This site on the bacterial archaeo-eukaryotic release factor family 6 domain-containing protein from Schleiferilactobacillus posed a problem of mixed chemistry. Arginine and lysine side chains lay close to a helical surface of glycine, alanine and leucine, edged with glutamates. A binder, here a 66-residue minibinder, had to cover nonpolar surface while leaving the surrounding charges paired or in water.

Target sequence: MSLRDDLQALVQDVGVHGPFVSLFMPVHPEDVTMEKDRTQFKSLVSQAQADFAKKYPDAEWRPFGEKFALILAERQLISGTNTSMAVIAGADHVYQYFMRLPLNPEVKITENLYVLPIIENDQYNINYDLLALEKESFKLFSVHGHDVTEVDLPKSAPTNRADAIGTELKNDNDMQRSTGARGNSVFHGHDPKEETDRADTERYFKMVDDWIRANISVPTHTPVILMAVDEVQGEYRKISKSGVLLDQPRIAKMPPKLNKNDLHAVAVELEEELRVIAKKRVQKANDDARSGNRASSAVPDIARAAIEGRVDTLILKRGASAPGAIGFDHLVDRESEDARANNLLNDIAVVVLGYGGRVFVQGDDGFNDKEVAHAILRGRIG

Starting binder sequence: SSENLPPLILFVIGTFAAYKKKHPENFEIQKEQAKEDFEDFLEQNDITEEDKEAGREYYREVIELS

Computed backbone of the complex, before any changes:
Amino acid sequence: MSLRDDLQALVQDVGVHGPFVSLFMPVHPEDVTMEKDRTQFKSLVSQAQADFAKKYPDAEWRPFGEKFALILAERQLISGTNTSMAVIAGADHVYQYFMRLPLNPEVKITENLYVLPIIENDQYNINYDLLALEKESFKLFSVHGHDVTEVDLPKSAPTNRADAIGTELKNDNDMQRSTGARGNSVFHGHDPKEETDRADTERYFKMVDDWIRANISVPTHTPVILMAVDEVQGEYRKISKSGVLLDQPRIAKMPPKLNKNDLHAVAVELEEELRVIAKKRVQKANDDARSGNRASSAVPDIARAAIEGRVDTLILKRGASAPGAIGFDHLVDRESEDARANNLLNDIAVVVLGYGGRVFVQGDDGFNDKEVAHAILRGRIG
Amino acid sequence: SSENLPPLILFVIGTFAAYKKKHPENFEIQKEQAKEDFEDFLEQNDITEEDKEAGREYYREVIELS
Repeated sequence: MSLRDDLQALVQDVGVHGPFVSLFMPVHPEDVTMEKDRTQFKSLVSQAQADFAKKYPDAEWRPFGEKFALILAERQLISGTNTSMAVIAGADHVYQYFMRLPLNPEVKITENLYVLPIIENDQYNINYDLLALEKESFKLFSVHGHDVTEVDLPKSAPTNRADAIGTELKNDNDMQRSTGARGNSVFHGHDPKEETDRADTERYFKMVDDWIRANISVPTHTPVILMAVDEVQGEYRKISKSGVLLDQPRIAKMPPKLNKNDLHAVAVELEEELRVIAKKRVQKANDDARSGNRASSAVPDIARAAIEGRVDTLILKRGASAPGAIGFDHLVDRESEDARANNLLNDIAVVVLGYGGRVFVQGDDGFNDKEVAHAILRGRIG
Repeated sequence: SSENLPPLILFVIGTFAAYKKKHPENFEIQKEQAKEDFEDFLEQNDITEEDKEAGREYYREVIELS
């Protein structure tokens, strides 16, 4: 289950309501002592307590304090290779998320869930299968961000060319004997081993492609990224019928060991390229929507469209804010002092996620100086 | 005797114990920090002095002496 799915489920849960105390901080997975992370977490909790007391002088801190004490008792301030953490506490609930990208420490006390740092961190993460292919074998890895796991393949999988082709050669014994038994060779002065090796490789790649499509790609609907040297990249792509084999990105090399360090390095390289590709797709979708009069950039109009469930995709400028709030009842308040101190863009994002829309946070490119948001309008597309 | 500890204190101590079991070498490095965090929990959560002393006794028994 992805962080995006967890966040969307949280936003849609009618039992989850504010006020919320949210902590965001970097974490250091290489430090087994956790001394820096523990110290920073305790500092943020102290800041949150002080800020909470200012905003809600008549409310009890204890329900929130107990939840933060449990986070410390768990001593799980790190998880895998993640480099940041979010803790979101309500009076009755607490949620902890680990994220791949570092962020600056932050405390927020809000009536709605404060989601923008989580969205920005996770927005371009995709799950994919990494196909490590050689002329004579393959391995398959399931990738979730930087977390790489080798797929346990059944014996029926054609993981080794000699075994896979050996089975088929038994079925073709008559054909092989009839061609080679006559002494009148059909070899034409070409290297017969080279021609047989190419034919075997092409036959093997067809077996691999067919097997992965039927047993992995179709059941999971997961993109495939090919890791192989240039010759293998070209030969496999000529024969592949896979609709989920990505043209880009690709890894045009084969790490010598395929150990955890090698695979982690590949996942890191792919993450950057995937972000670029995903960003370009979002920009193209926005450009198409603007050309088709299906886009809006005026924040009040976007808020209205979001509340009405008409936003398919919301694109926010990083660091942007707009004064205002959207209550749990979907009423917009842009006038009260509390609402004017709030970031309306966050609340719009919460509403869009609640209707199953997509939200992205992008840098300055794609926005003119006056724009802080774009919405692609179509209503809810399922 | 710690048989009548508030459920929250029992749950917090059990959480420390679960981490120690799962990561014994890491917990050995962290053990002074963990004690400090437990003391902070007792002081910050409106716990009676009687329950604090019972909690400290149970923590010592389950976490430090096990």

All structures and binding outcomes here were predicted by computer, and none was measured.

## Design 1: Asn45→Phe

Under Asn45→Phe, in a loop of the binder, predicted affinity rose far above that of the starting design. The asparagine had only grazed the target's Arg62, Gly65 and Glu66. The phenylalanine packed against these residues and also against target Ala69, which the binder's Phe41 stopped touching.

Glycine and alanine leave room on a helix surface, and the carbon stems of arginine and glutamate can flank a ring lying there. Covering this patch probably accounted for the gain. The variant became the running best.

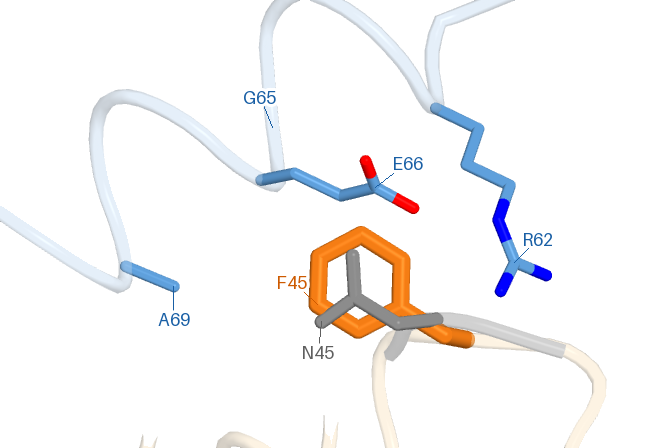
Asn45→Phe beside target Arg62, Gly65, Glu66 and Ala69, with the old side chain in gray, the new one in orange and target residues in blue. Each close-up shows one of several predicted models, with close polar atoms joined by dashes; the text goes by what most predictions agree on, which may be fewer bonds.

## Design 2: Phe11→Ala

On this prediction, Phe11→Ala in the binder's first helix made binding stronger. The phenylalanine had rested against target Leu70, which the alanine scarcely reached. The binder's Asp37 also stopped packing against target Arg38, although their salt bridge remained.

These lost contacts did not explain the improvement. The large ring may have been awkward to accommodate, but that was conjecture. Ala11 was carried forward with Phe45.

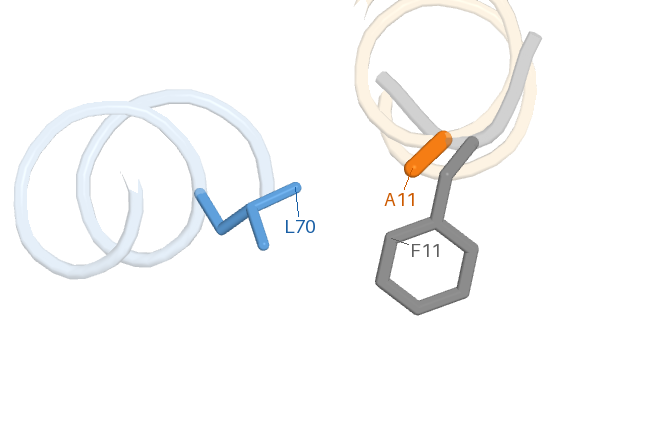
Phe11→Ala beside target Leu70.

## Design 3: Ala34→Arg/Asp37→Trp

Judged against the running best, the Ala34→Arg/Asp37→Trp variant's predicted hold on the target was far looser. In the binder's second helix, Ala34 had lain just within reach of target Arg75. Asp37 had formed salt bridges with the target's Arg38, Lys42 and Arg75 and packed against its Leu72. The variant could not be placed reliably on the target, so its contacts were unknown.

Replacing a carboxylate with a bulky indole and adding a positive charge nearby plausibly suited this basic cluster poorly. The effects of the two mutations could not be separated, and neither was kept.

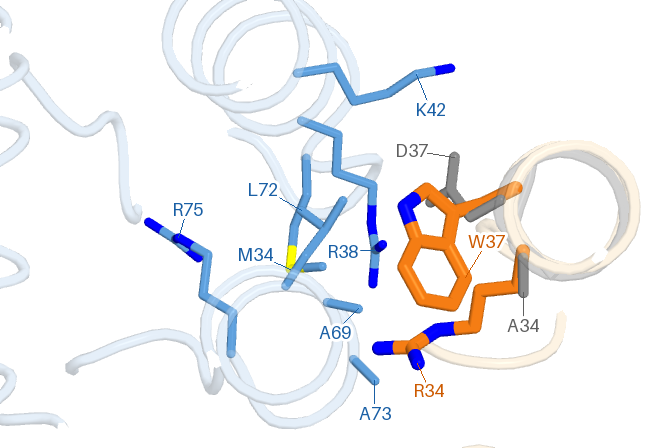
Ala34→Arg/Asp37→Trp among target residues including Arg38, Lys42, Leu72 and Arg75.

## Design 4: Gln44→Asp

The Gln44→Asp variant was predicted to bind much less strongly than the running best. Neither side chain at this binder loop position kept a consistent contact with the target. Elsewhere, the binder's Gln33 gained a hydrogen bond to target Arg75, and its Asp37 regained packing against target Arg38.

The contacts offered no reason for so large a loss. A shorter, charged side chain might have altered the loop that presented the neighboring Phe45. Gln44 stayed.

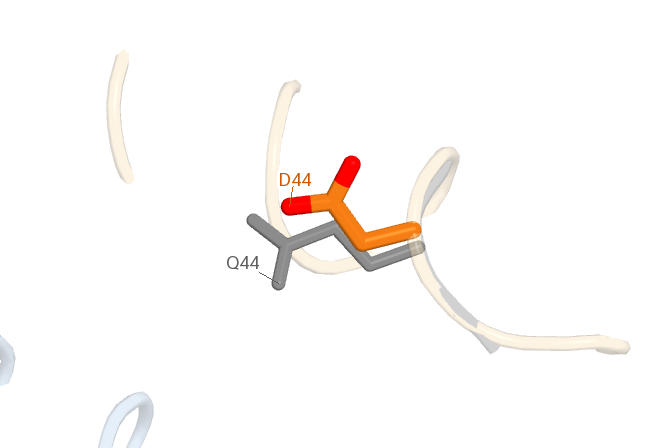
Gln44→Asp in the binder, with no target residue near enough to be drawn.

## Design 5: Gln30→His

With Gln30→His in the second helix, the binder's computed affinity fell sharply. The glutamine had hydrogen-bonded to the backbone of target Val32 and to target Arg75, while lying against target Thr33. Histidine preserved the Val32 bond and the packing, and added a bond to the Thr33 backbone, but it lost Arg75. Binder Asp37 also picked up packing against target Arg38.

Glutamine's flexible amide had linked separate loops of the target. That link seemed to be worth more than further bonding within one loop, and Gln30 was retained.

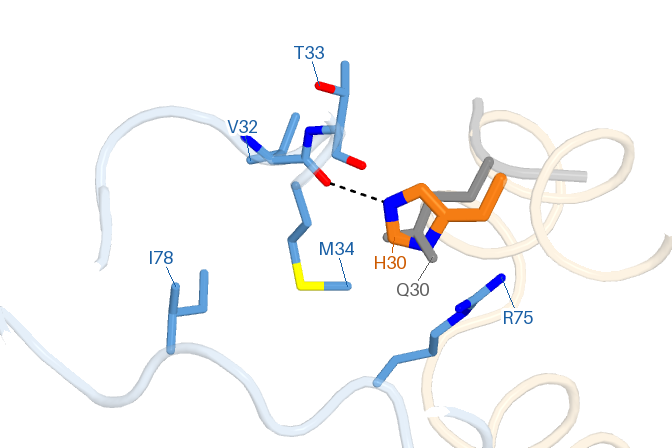
Gln30→His near target Val32, Thr33, Met34, Arg75 and Ile78.

## Design 6: Leu8→Met

Leu8→Met, in the binder's first helix, was expected to make binding weaker. Both side chains packed against target Glu66, so the visible differences lay elsewhere. The binder's Phe45 gave up target Ala69 to its Phe41, and its Asp37 gained packing against target Arg38.

The longer, unbranched methionine may have disturbed the seating of the Phe45 ring, even while preserving its own contact. The running best kept Leu8.

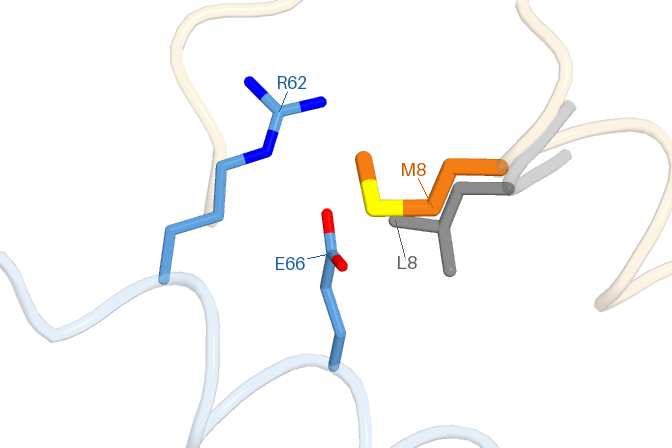
Leu8→Met beside target Arg62 and Glu66.

## Design 7: Gln33→Ser/Ala34→Ile

Compared with the running best, the Gln33→Ser/Ala34→Ile variant had a firmer modelled hold on the target. In the binder's second helix, Gln33 had hydrogen-bonded to target Glu35 and leaned on target Arg38. Serine kept the Arg38 contact and bonded to target Arg75 instead. Isoleucine packed against that same Arg75, which alanine had only brushed. Meanwhile, binder Phe16 lost its contact with Arg75, and binder Asp37 gained packing against target Lys42.

Arginine offers both a polar tip and a nonpolar stem, so a hydroxyl next to a branched hydrocarbon plausibly suited it. Neither mutation could be credited alone. Both joined Ala11 and Phe45 in the new running best.

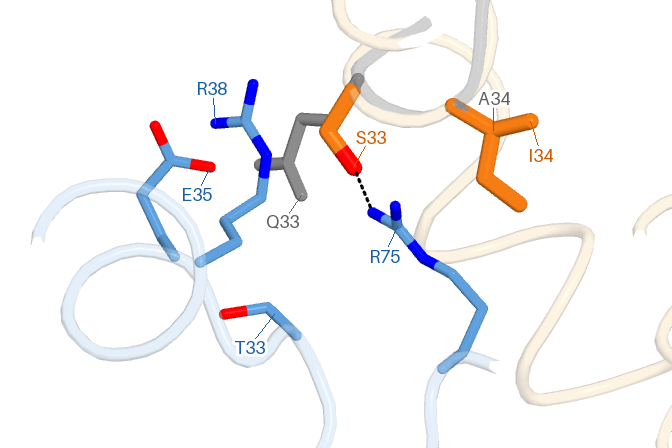
Gln33→Ser/Ala34→Ile near target Thr33, Glu35, Arg38 and Arg75.

## Design 8: Phe45→Met

The Phe45→Met variant was computed to bind less strongly than the running best. Binder Phe45 had covered the target's Arg62, Gly65, Glu66 and Ala69, and its backbone had hydrogen-bonded to Arg62. Methionine made no lasting contact with the target. The binder's Leu8, Asp37 and Phe41 gained packing against target Leu70, Arg38 and Ala69, respectively, without making up the difference.

Hydrophobicity alone appeared insufficient, perhaps because a flexible chain settled less readily on this patch than a flat ring. Phe45 remained.

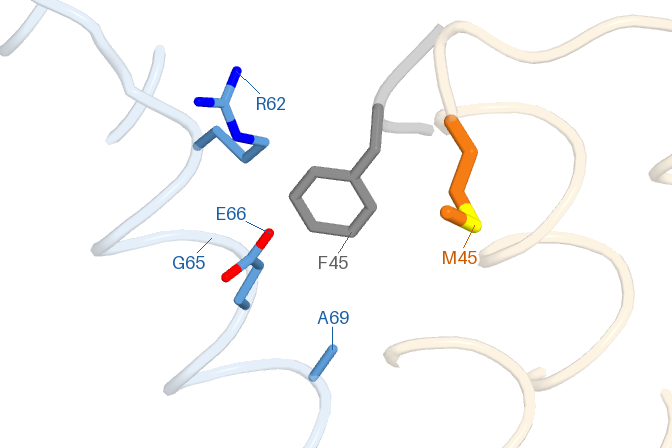
Phe45→Met with target Arg62, Gly65, Glu66 and Ala69.

## Design 9: Asn26→Trp/Asp37→Glu

Under Asn26→Trp/Asp37→Glu, both in the binder's second helix, predicted affinity moved downward. Asn26 had hardly met target Val32, whereas tryptophan packed against it and against target Leu77. Glu37 kept the salt bridges to target Arg38 and Arg75 and the contact with target Leu72, but lost target Lys42. Binder Gln30 also lost its bond to the Val32 backbone, and binder Ser33 parted from Arg38 and Arg75. Binder Leu8 gained contact with target Leu70.

The longer acid may have fitted the basic cluster less well, or the tryptophan may have displaced nearby polar contacts. The pair left this unresolved, and both mutations were dropped.

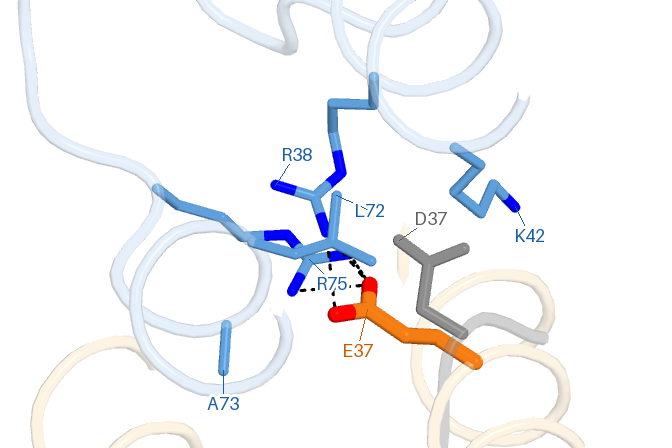
Asp37→Glu among target Arg38, Lys42, Leu72, Ala73 and Arg75.

## Design 10: Ser33→Asp

On this prediction, Ser33→Asp left binding about the same. Binder Ser33 had packed against target Arg38 and hydrogen-bonded to target Arg75. Aspartate kept the packing and formed a salt bridge with Arg38, but gave up the Arg75 bond and brought its negative charge close to target Glu35.

The new attraction was probably offset by that repulsion and the lost bond. The running best continued with Ser33.

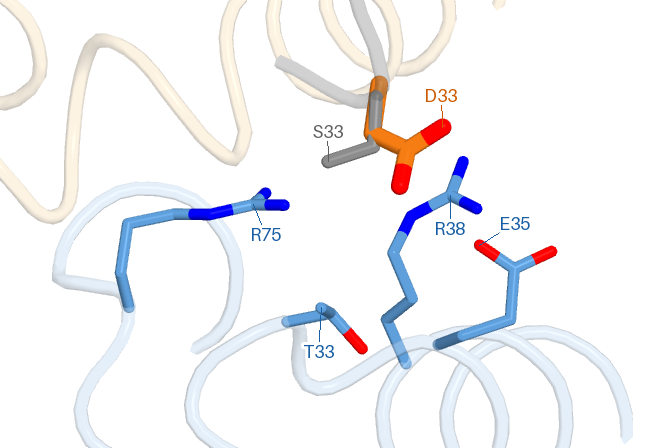
Ser33→Asp near target Thr33, Glu35, Arg38 and Arg75.

## Design 11: Phe45→Val

Judged against the running best, the Phe45→Val variant's predicted grip was much looser. Valine preserved the backbone hydrogen bond to target Arg62 but none of the ring's packing. The binder's first helix was affected too: Leu8 exchanged target Glu66 for Leu70, Thr15 lost target Ala73, and Tyr19 lost target Arg75. Binder Glu36 gained a salt bridge to target Lys42, and binder Asp37 gained packing against target Arg38.

Valine was probably too short to cover the patch, and the scattered changes suggested that the binder had shifted as a whole. The mutation was not kept.

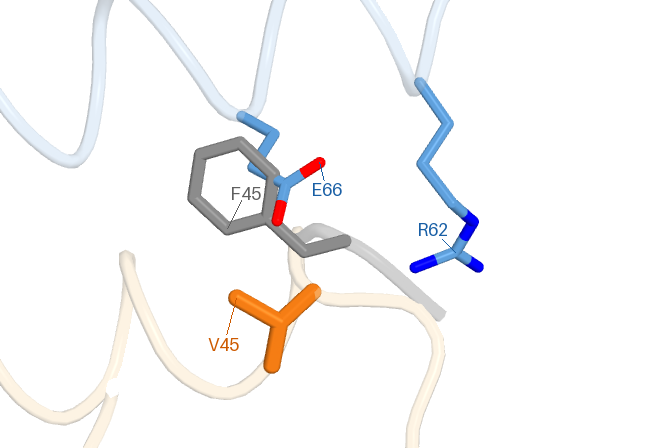
Phe45→Val near target Arg62 and Glu66, with the old binder superimposed on the new pose.

## Design 12: Val12→Trp/Phe45→Glu

The Val12→Trp/Phe45→Glu variant was predicted to bind more weakly than the running best. In the binder's first helix, Val12 had only skimmed target Leu70 and Ala73, while tryptophan packed against target Ala69 and Ala73. Glu45 held none of the phenylalanine's contacts. Binder Leu8 lost target Glu66, and binder Asp37 moved its packing from target Lys42 to Arg38.

Replacing the ring with an acid near target Glu66 was a likely cost. Whether Trp12 softened or added to it could not be told, and neither mutation went forward.

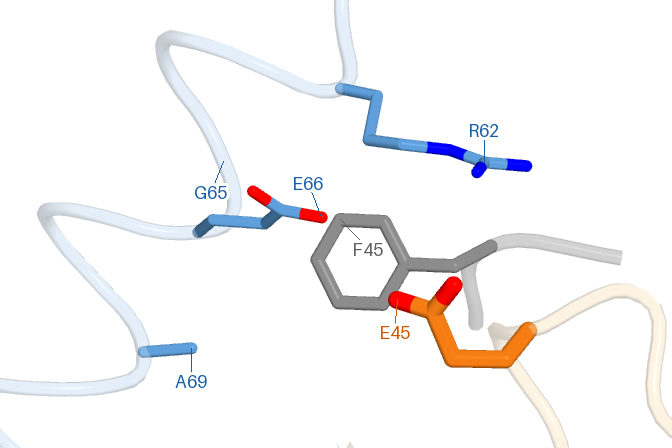
Phe45→Glu with target Arg62, Gly65, Glu66 and Ala69.

## Design 13: Ile29→Leu

Under Ile29→Leu, the binder's modelled affinity hardly moved. Both isomers packed against target Thr33 from the binder's second helix. This contact with a target loop seemed indifferent to where the side chain branched. Ile29 was left in place.

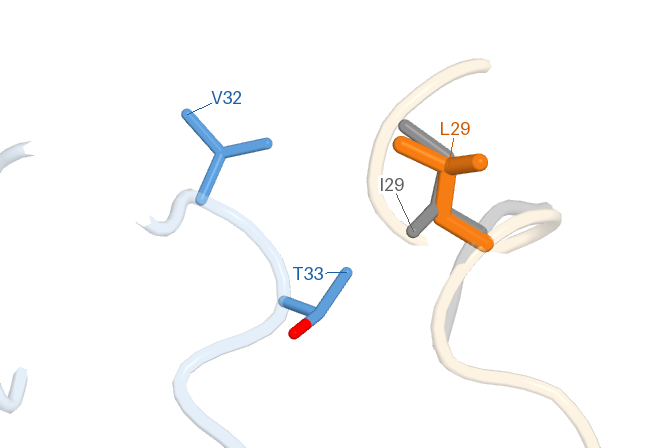
Ile29→Leu beside target Val32 and Thr33.

## Design 14: Thr15→Ser

Thr15→Ser, in the binder's first helix, made no appreciable difference to predicted binding. Serine lay against target Ala73 and Glu74 as threonine had, and binder Val12 gained contact with Ala73. Threonine's methyl group appeared dispensable, or the added packing made up for it. The running best kept Thr15.

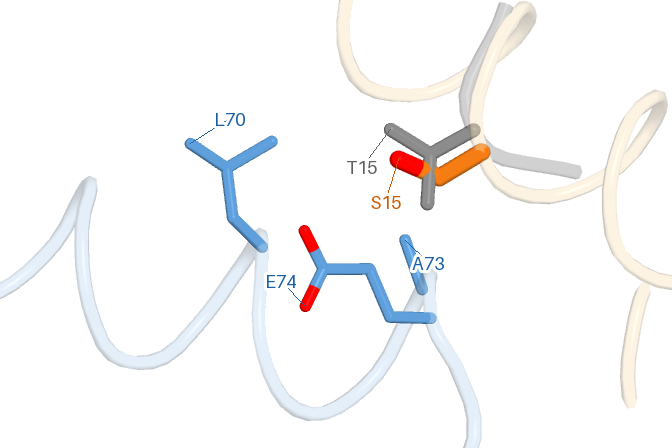
Thr15→Ser near target Leu70, Ala73 and Glu74.

## Design 15: Tyr19→Phe

The Tyr19→Phe variant's computed hold was about as firm as that of the running best. Either ring, projecting from the binder's first helix, rested against target Arg75, which suggested that the hydroxyl added little. Binder Ile34 lost its packing against Arg75, as did binder Asp37 against target Lys42, while binder Ile29 gained target Val32. Tyr19 was retained.

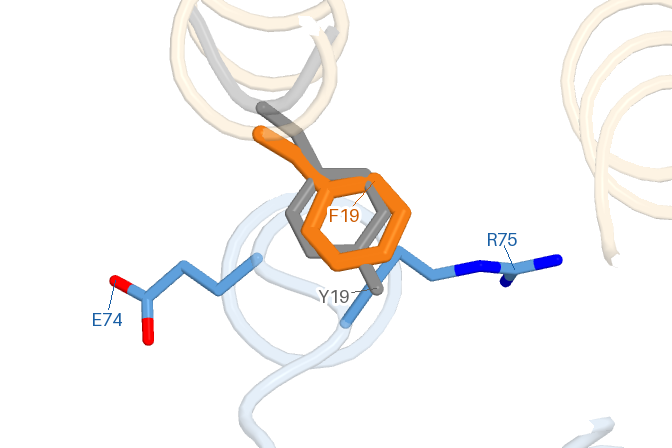
Tyr19→Phe beside target Glu74 and Arg75.

## The best design

Design 7 was the best overall, carrying Phe11→Ala/Gln33→Ser/Ala34→Ile/Asn45→Phe. It was predicted to bind far more strongly than the starting design, and its interface was modelled with confidence.

Final binder sequence: SSENLPPLILAVIGTFAAYKKKHPENFEIQKESIKEDFEDFLEQFDITEEDKEAGREYYREVIELS

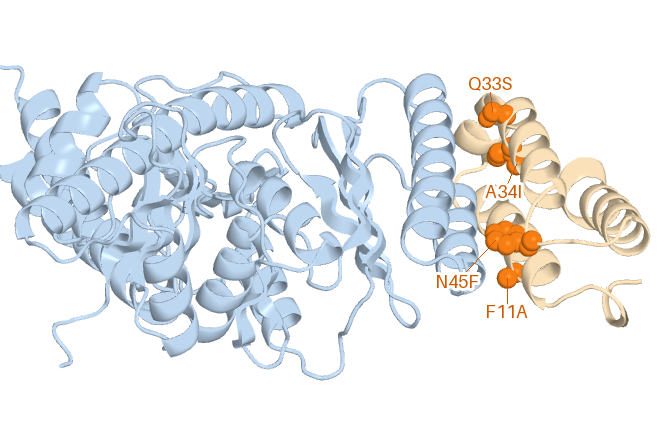
The whole final complex, with the target in pale blue, the binder in pale orange and the side chains that differ from the start as orange spheres.

## What the target wanted from a binder

The predictions favored a flat, nonpolar ring at binder position 45, lying over target Gly65 and Ala69 and against target Arg62 and Glu66. Phenylalanine outperformed asparagine, methionine and valine there. At the target's basic cluster of Arg38, Lys42 and Arg75, the favored design placed Asp37 centrally, supported by salt bridges from its Glu36 and Asp40. Asp37 was never changed alone, however, and the other two acids were not varied.

Around target Arg75, the predictions favored glutamine at binder position 30, bridging to the target's Val32 backbone, and the pairing of Ser33 with Ile34. In the binder's first helix, they preferred leucine to methionine at position 8 and alanine to phenylalanine at 11. Serine at 15, phenylalanine at 19, leucine at 29 and aspartate at 33 were each tolerated.

The changes to avoid, on these predictions, were removing the ring at binder position 45, placing histidine at 30 or aspartate at 44, and combining a bulky replacement for Asp37 with added positive charge beside the basic cluster. Tryptophan at 26 together with glutamate at 37 was also disfavored. New contacts elsewhere did not restore predicted binding once the ring's packing or the central polar links had been lost.